# Designing a minibinder for a MarR family regulator

A leucine on a loop of the target, surrounded by side chains from two binder helices, is the most distinctive residue of this site. Nearby helices add a pair of histidines and several charged residues. The target is a MarR family transcriptional regulator from Cellvibrionaceae, and the binder is a helical protein of 76 residues. All structures here are computed, so every effect on binding is a prediction rather than a measurement.

Target sequence: MPSQPPPAGFPTLVANIHRFFSATLFRNLRADGISLTPSQWRVIAHLNHGNGPTQSELAERLLMEKAPLGTLLDKLEQNGLVERRADERDRRVRRVYMTPAAAPLLPIIEQQALQLRQQCVDGLTPGEVETLTNLLDRVQNNLLGIRQQLSAPASDSSD

Starting binder: MNFSQVLSELLRNPASAFSYDKLEEFQRIMMKGKREMKANPKSPEETARFYEDWGLAKEIVLAWQEEAMEREKAAQ

Predicted complex (target, then binder):
């Protein structure tokens, strides 16, 4: 009797899409002379949204421990994209600022992310892209709902 | 608000329900809860569940902050 293997599961495809998109974006940026890691870019994006946090505040924003954040900041400062200044009220406190040299990178990275989004869906209609996004959102919401049920108290609270 | 309440809010609401600043408030609560668990651990089972839940909440919050940054930039 013939048997057919099950098709490849969508969770693996989703994981690979995420990995390949990120890796390709940062490879493309490197080809344009922008040598940032995804973690370094995340720091820049948060500073652009709200400049001048303390290093402790930034660690909380990124849900990182201070030592790994310090390593990221050292590299960004070495590259001239971030600077740390002593706080005027408490010189033991360091505040983190995006430098003017970082500002031109923002539109370049945004444009390259947009181009890659367009390229990765080449051959799909706008309606197909919208459908794909909606279906993935529904799957995500189903998983979050399952997780909420697993975290709920054991008691039945229906009325 | 404690960490358990933050996780509950994240699991029952869409990303669009939360501004960047609201998610930053959640991050402060999450970091406080992690420090408290480290200082005063519970049973091995409760501690493991806390860190599993914390890891999930971290993934949600970081992703949704990126979405909030994009929404708020587009609205300017």
């Amino acid at each position: 009797m013939p048997s057919q293997p099950p098709p490849a599961g969508f969770p693996t495809l989703v994981a690979n899409i995420h990995r390949f998109f990120s890796a390709t974006l940062f490879r493309n940026l490197r080809a344009d002379g922008i040598s940032l890691t995804p973690s370094q870019w995340r720091v820049i994006a948060h500073l652009n949204h709200g400049n001048g946090p303390t290093q402790s505040e930034l660690a909380e924003r990124l849900l990182m421990e201070k030592a790994p954040l310090g390593t990221l900041l050292d590299k960004l400062e070495q590259n001239g994209l971030v600077e740390r200044r002593a706080d005027e009220r408490d010189r033991r406190v360091r505040r983190v600022y995006m430098t003017p040299a970082a500002a031109p990178l923002l539109p370049i990275i945004e444009q390259q992310a947009l181009q890659l989004r367009q390229q990765c869906v080449d051959g799909l209609t706008p309606g197909e892209v919208e459908t794909l996004t909606n279906l993935l959102d529904r799957v995500q919401n189903n998983l979050l709902g399952i997780r909420q049920q697993l975290s709920a108290p054991a008691s039945d609270s229906s009325d | 608000m404690n960490f358990s309440q933050v996780l509950s809010e994240l699991l029952r609401n869409p990303a669009s329900a939360f501004s960047y600043d609201k998610l930053e408030e959640f991050q402060r609560i999450m970091m406080k809860g992690k420090r408290e668990m480290k200082a005063n651990p519970k049973s091995p089972e409760e501690t493991a569940r806390f860190y599993e839940d914390w890891g999930l909440a971290k993934e949600i919050v970081l992703a949704w902050q990126e979405e909030a940054m994009e929404r708020e930039k587009a609205a300017q």

That leucine is target L63, initially flanked by Q27, M30 and M31 of binder helix 2 and by W54, K58, V61 and L62 of helix 3. Each design is made from the best design so far and compared with it.

## Design 1: M31L and K58M

The M31L and K58M variant probably binds far less strongly. Before the edits, binder M31 lies against target E60 and L63, while binder K58 touches L63 and hydrogen-bonds to its backbone. Afterward, the binder cannot be placed reliably. Methionine cannot donate that bond, and branched leucine may fit differently, so either edit could be responsible. Neither is kept.

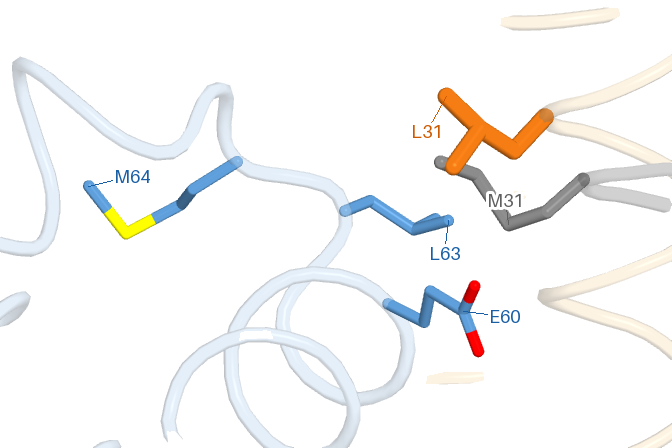
Binder M31L near target E60, L63 and M64, with the old side chain gray, the new one orange and target residues blue. The close-ups each come from a single predicted structure, whose polar contacts are dashed; some don't hold up in repeat predictions, and the text doesn't count them.

## Design 2: E24A and G33A

The takeaway for E24A and G33A is that predicted binding improves. Both sit in binder helix 2. Alanine 24 gives up a salt bridge to target R61, but binder Y20 now meets that arginine and binder Q65 hydrogen-bonds to its backbone. Some contacts elsewhere lapse. Position 33 makes no lasting target contact either way. Alanine may steady the helix, though the two effects cannot be separated. Both edits carry forward.

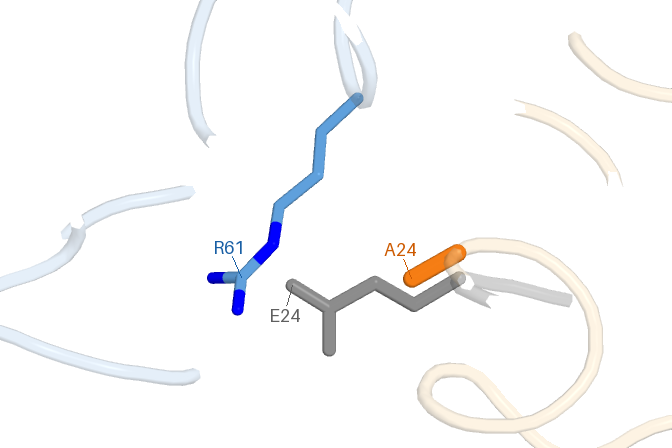
Binder E24A beside target R61.

## Design 3: N2T and F3Y

After N2T and F3Y, modelled binding of the target improves. Binder position 2 lies in the opening loop and position 3 in helix 1. Neither engages the target steadily before or after, so the contacts do not explain the gain. This becomes the best design so far.

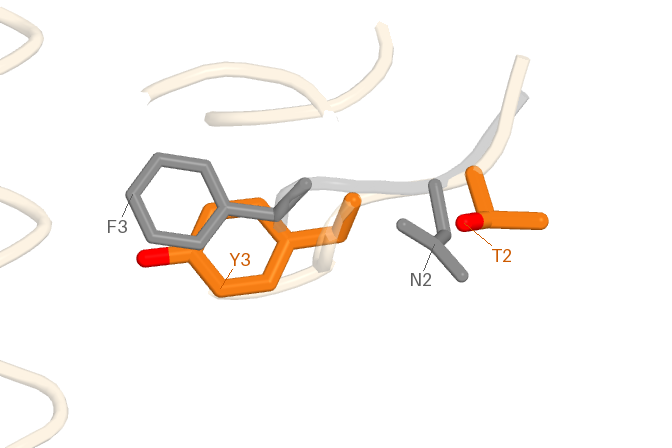
Binder N2T and F3Y, with no target residue near enough to draw.

## Design 4: R12K and K38R

Introducing R12K and K38R decreases the binder's predicted affinity. Position 12, in helix 1, only grazes target Q148 with either side chain. Binder R38, in helix 2, gains a salt bridge to target E65, while binder W64 loses contact with target Q140 and L144. The new charge pair may be worth less than the lost packing. Both edits are dropped.

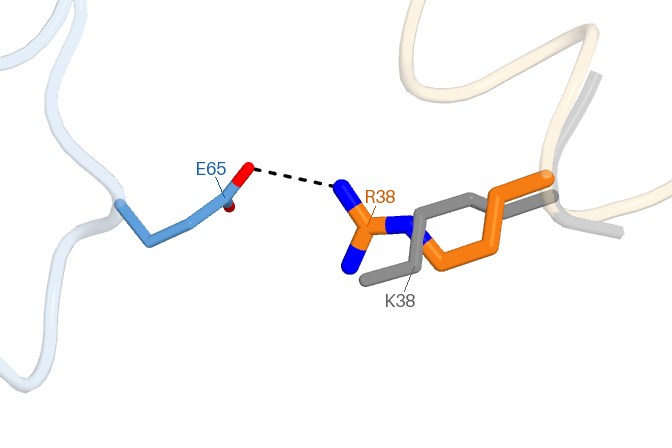
Binder K38R beside target E65.

## Design 5: D53H and L62V

The D53H and L62V variant probably binds much less strongly. In binder helix 3, D53 normally pairs with target R147, and L62 rests against target L63. Histidine removes the negative charge and valine shortens the hydrophobic reach. No dependable bound arrangement emerges to show which matters more, and neither edit is kept.

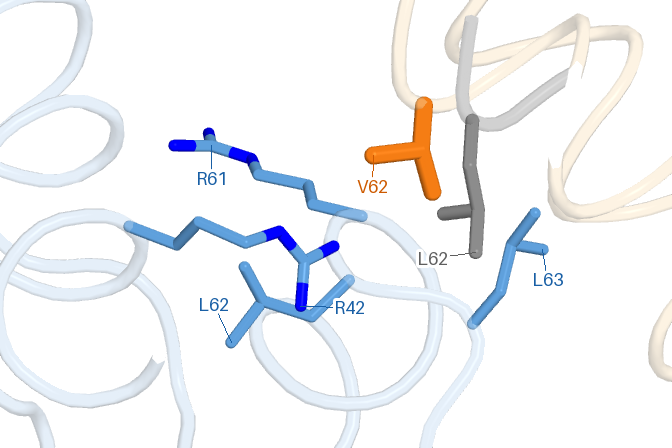
Binder L62V among target R42, R61, L62 and L63.

## Design 6: Q5E and R28N

For Q5E and R28N, the prediction is that binding deteriorates sharply. Binder position 5, in helix 1, has no steady partner in either form. In helix 2, binder R28 lies against target E60, which the shorter, neutral asparagine hardly reaches. Binder R35 gains a salt bridge to E60, but binder Q65 loses its hydrogen bond to target H46. These losses may contribute, though Q5E is not ruled out. The pair is discarded.

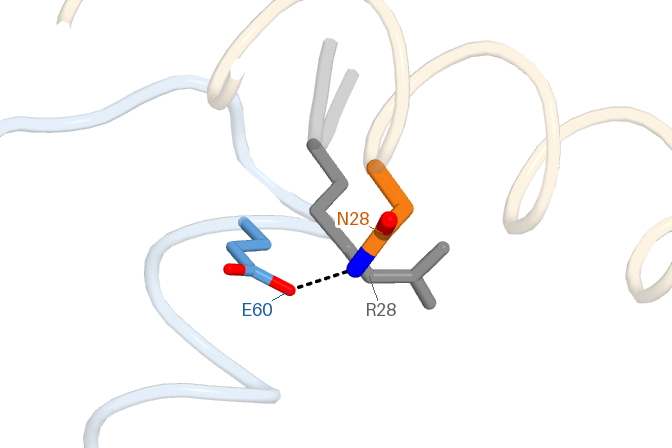
Binder R28N beside target E60.

## Design 7: Y20K and E66A

Computed binding after Y20K and E66A deteriorates greatly. Binder Y20, in helix 2, ordinarily hydrogen-bonds to target H46 and nestles against H46, H49 and R61. Binder E66, in helix 3, has no stable target contact at this stage. The variant finds no convincing placement. Trading an aromatic ring for a positive charge near an arginine is the likelier cause, although it is not isolated. Neither edit stays.

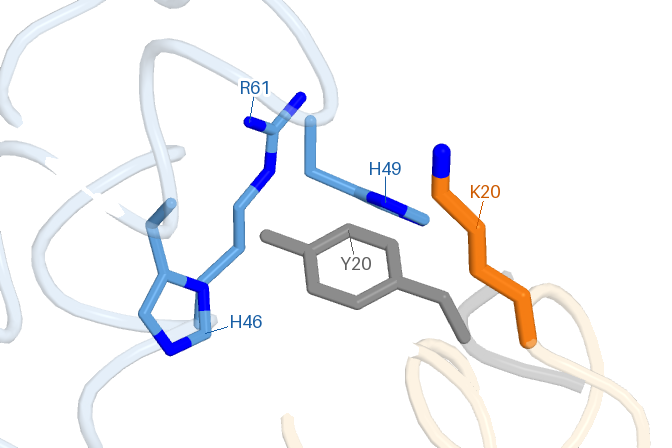
Binder Y20K with target H46, H49 and R61.

## Design 8: W64L and E72Q

Introducing W64L and E72Q into helix 3 lowers the binder's expected affinity. Binder W64 reaches target Q140 and L144, whereas the smaller leucine holds no regular contact. Glutamine at binder position 72 retains the hydrogen bond to target H49 but lies less snugly against it. The bond from binder Q65 to target H46 also goes. New contacts around target E60 and L63 apparently do not compensate, and the edits are dropped.

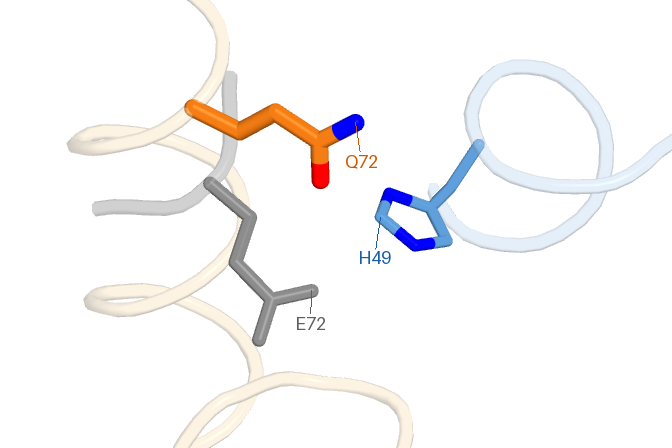
Binder E72Q beside target H49.

## Design 9: E52D and Q65L

The E52D and Q65L variant probably binds far more weakly. Both are in binder helix 3, where E52 only brushes target R147 but Q65 hydrogen-bonds to target H46 and the backbone of target R61. Leucine's side chain can make neither bond, which plausibly explains why no reliable complex is obtained, though E52D may contribute. The best design so far stands.

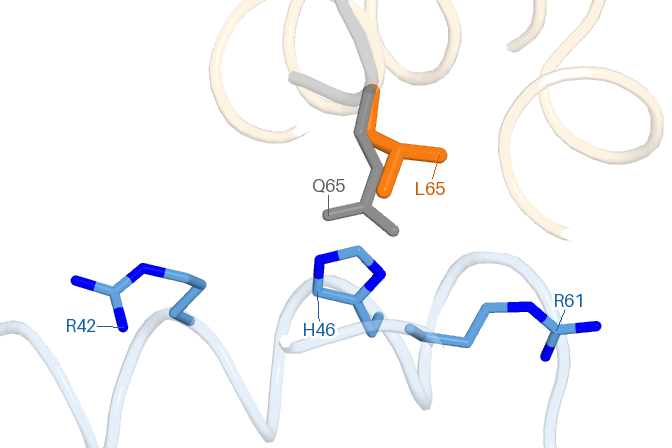
Binder Q65L with target R42, H46 and R61.

## Design 10: L56I

The takeaway for L56I is that modelled binding deteriorates. Binder L56, in helix 3, lies along target R147, while isoleucine scarcely meets it. Binder L11 and I60 also lose contact with target L144, despite new polar contacts elsewhere. The two side chains are the same size, so branching closer to the backbone seems to suit this patch less well. Leucine stays.

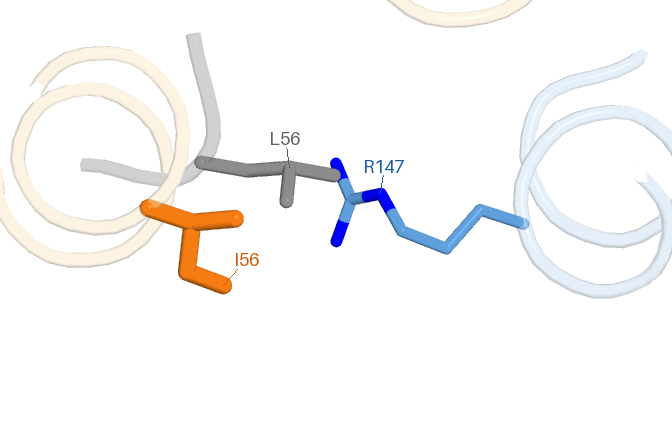
Binder L56I beside target R147.

## Design 11: A24T and Q27R

After A24T and Q27R, predicted binding deteriorates severely. In binder helix 2, A24 sits at the edge of target R61, and Q27 hydrogen-bonds to that residue's backbone while touching R61 and L63. The edited binder has no well-defined position on the target. Added bulk, or a positive charge beside R61, may be to blame. Both edits are set aside.

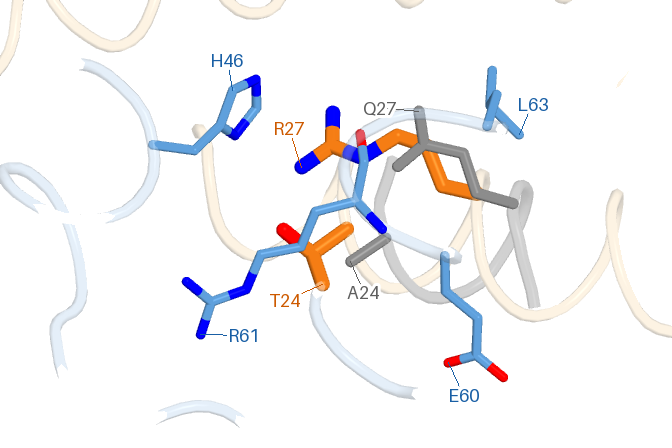
Binder Q27R and A24T with target H46, E60, R61 and L63.

## Design 12: Q5Y and L62D

Introducing Q5Y and L62D greatly decreases computed affinity. Binder position 5 still has no steady target contact. Aspartate at binder position 62 trades contact with target L63 for a salt bridge to target R42, and the binder loses contacts with target E65, Q140 and L144. A charge beside the hydrophobic cluster may cost more than the bridge returns, though Q5Y could share the blame. Neither is kept.

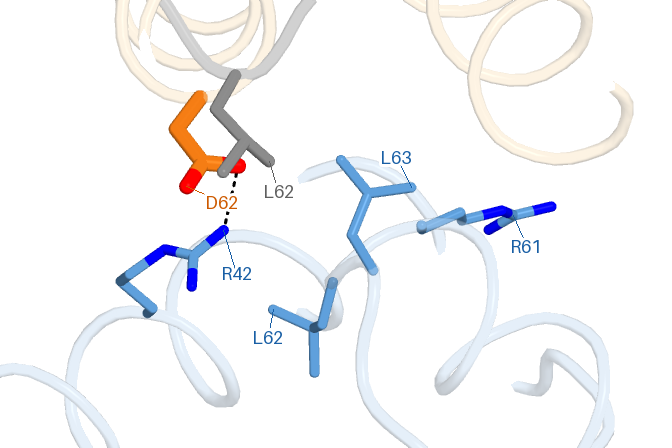
Binder L62D among target R42, R61, L62 and L63.

## Design 13: Q27A

The Q27A variant probably binds much more strongly. Alanine gives up the hydrogen bond to the backbone of target R61 but still touches target R61 and L63. Binder K58 regains its bond to the L63 backbone, binder V61 closes against L63, and binder R35 pairs with target E60, while binder I60 and W64 release target L144. A small side chain may let the loop settle closer, consistent with the poor showing of arginine here. This is now the best design so far.

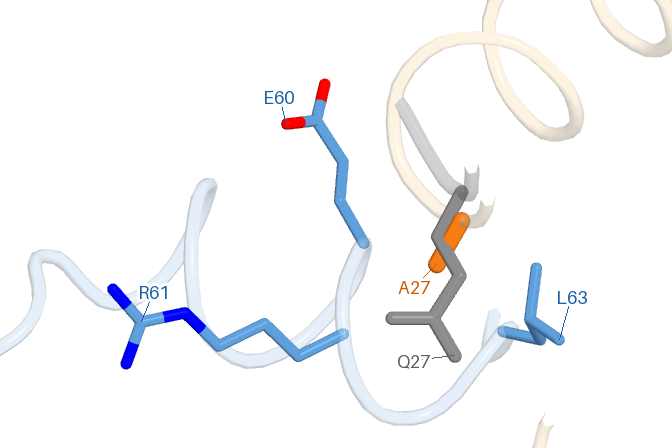
Binder Q27A with target E60, R61 and L63.

## Design 14: Y20W and K58I

For Y20W and K58I, the prediction is that binding deteriorates steeply. Tryptophan spreads across target H46, H49, G50 and R61 but loses tyrosine's hydrogen bond to H46. Isoleucine still touches target L63 but cannot bond to its backbone. The salt bridge from binder D53 to target R147 also disappears. Extra hydrophobic surface seems a poor substitute for these polar links, and both edits are dropped.

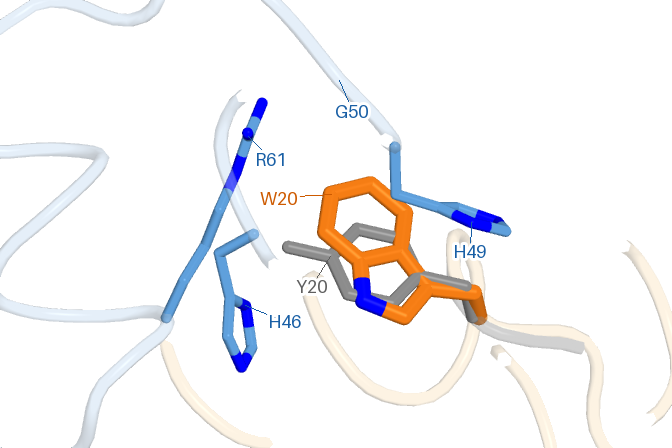
Binder Y20W with target H46, H49, G50 and R61.

## Design 15: E66D and K73A

Modelled binding after E66D and K73A remains comparable. In binder helix 3, E66 by now forms a salt bridge with target R42, and the shorter aspartate preserves it. Alanine 73 removes a bridge to target E110, suggesting that this pair adds little, unless the edits offset each other. They are not carried forward.

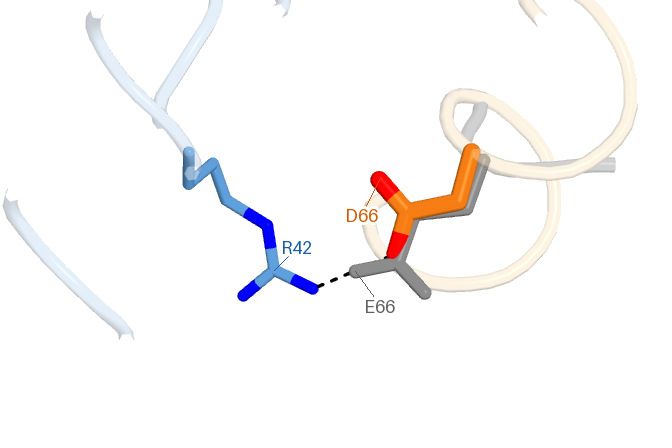
Binder E66D beside target R42.

## Design 16: L62M

Introducing L62M leaves the binder's predicted affinity essentially unchanged. Leucine touches target R42, L62 and L63, whereas methionine keeps only R42. Binder K58 and E66 also lose their polar links to the target. The contacts do not explain the tolerance, though methionine's flexible, nonpolar chain may be an adequate filler. Leucine is retained.

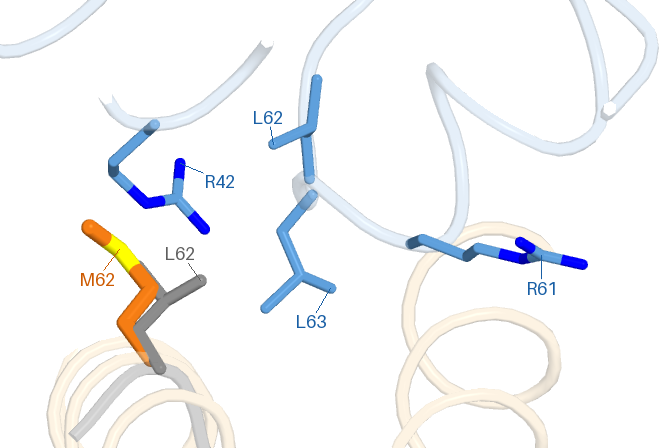
Binder L62M among target R42, R61, L62 and L63.

## Design 17: R49G and L62M

The R49G and L62M variant probably binds about as strongly. Methionine brings the same contact changes as it does alone. Binder R49, in helix 3, only skims target L150, S151 and A152, and losing that contact has no evident further cost, so it appears peripheral. Neither edit is adopted.

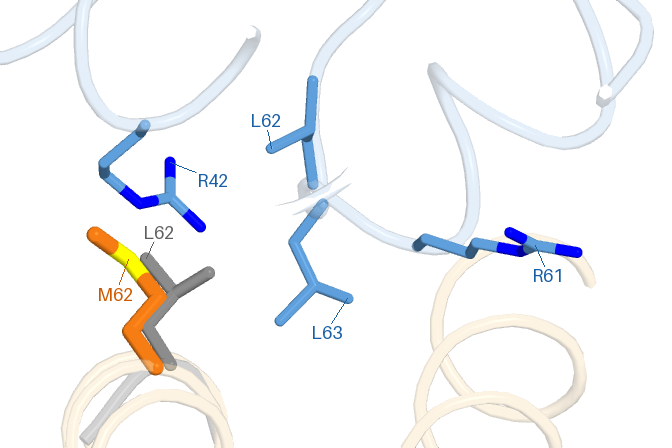
Binder L62M with target R42, R61, L62 and L63.

## The resulting binder

Design 13 is the best overall. It carries N2T, F3Y, E24A, Q27A and G33A, and is predicted to bind far better than the start.

Final sequence: MTYSQVLSELLRNPASAFSYDKLAEFARIMMKAKREMKANPKSPEETARFYEDWGLAKEIVLAWQEEAMEREKAAQ

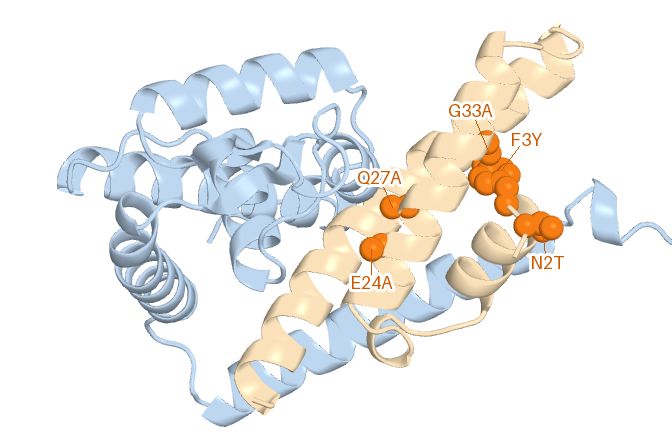
The final complex, with the target pale blue, the binder pale orange and side chains that differ from the start as orange spheres.

## What this target wants from a binder

The predictions favor a largely nonpolar pocket around target L63, built from binder A27, M30, M31, W54, V61 and L62, with K58 bonding to the loop backbone. The clearest preference is for a small residue at binder position 27. Alanine also appears to suit position 24, and position 62 accepts leucine or methionine.

At target H46 and H49, the favored design combines packing with hydrogen bonds through binder Y20, Q65, M69 and E72, with Q65 also bonding to the backbone of target R61. At target R147, it offers an acid at binder position 53 and leucine, rather than isoleucine, at 56.

The predictions argue against bulk or positive charge at binder position 27, an acid at 62, and removing the polar groups at 20, 53, 58 or 65, although these warnings all rest on paired edits. An added salt bridge is no assurance of better predicted binding when close packing is lost with it.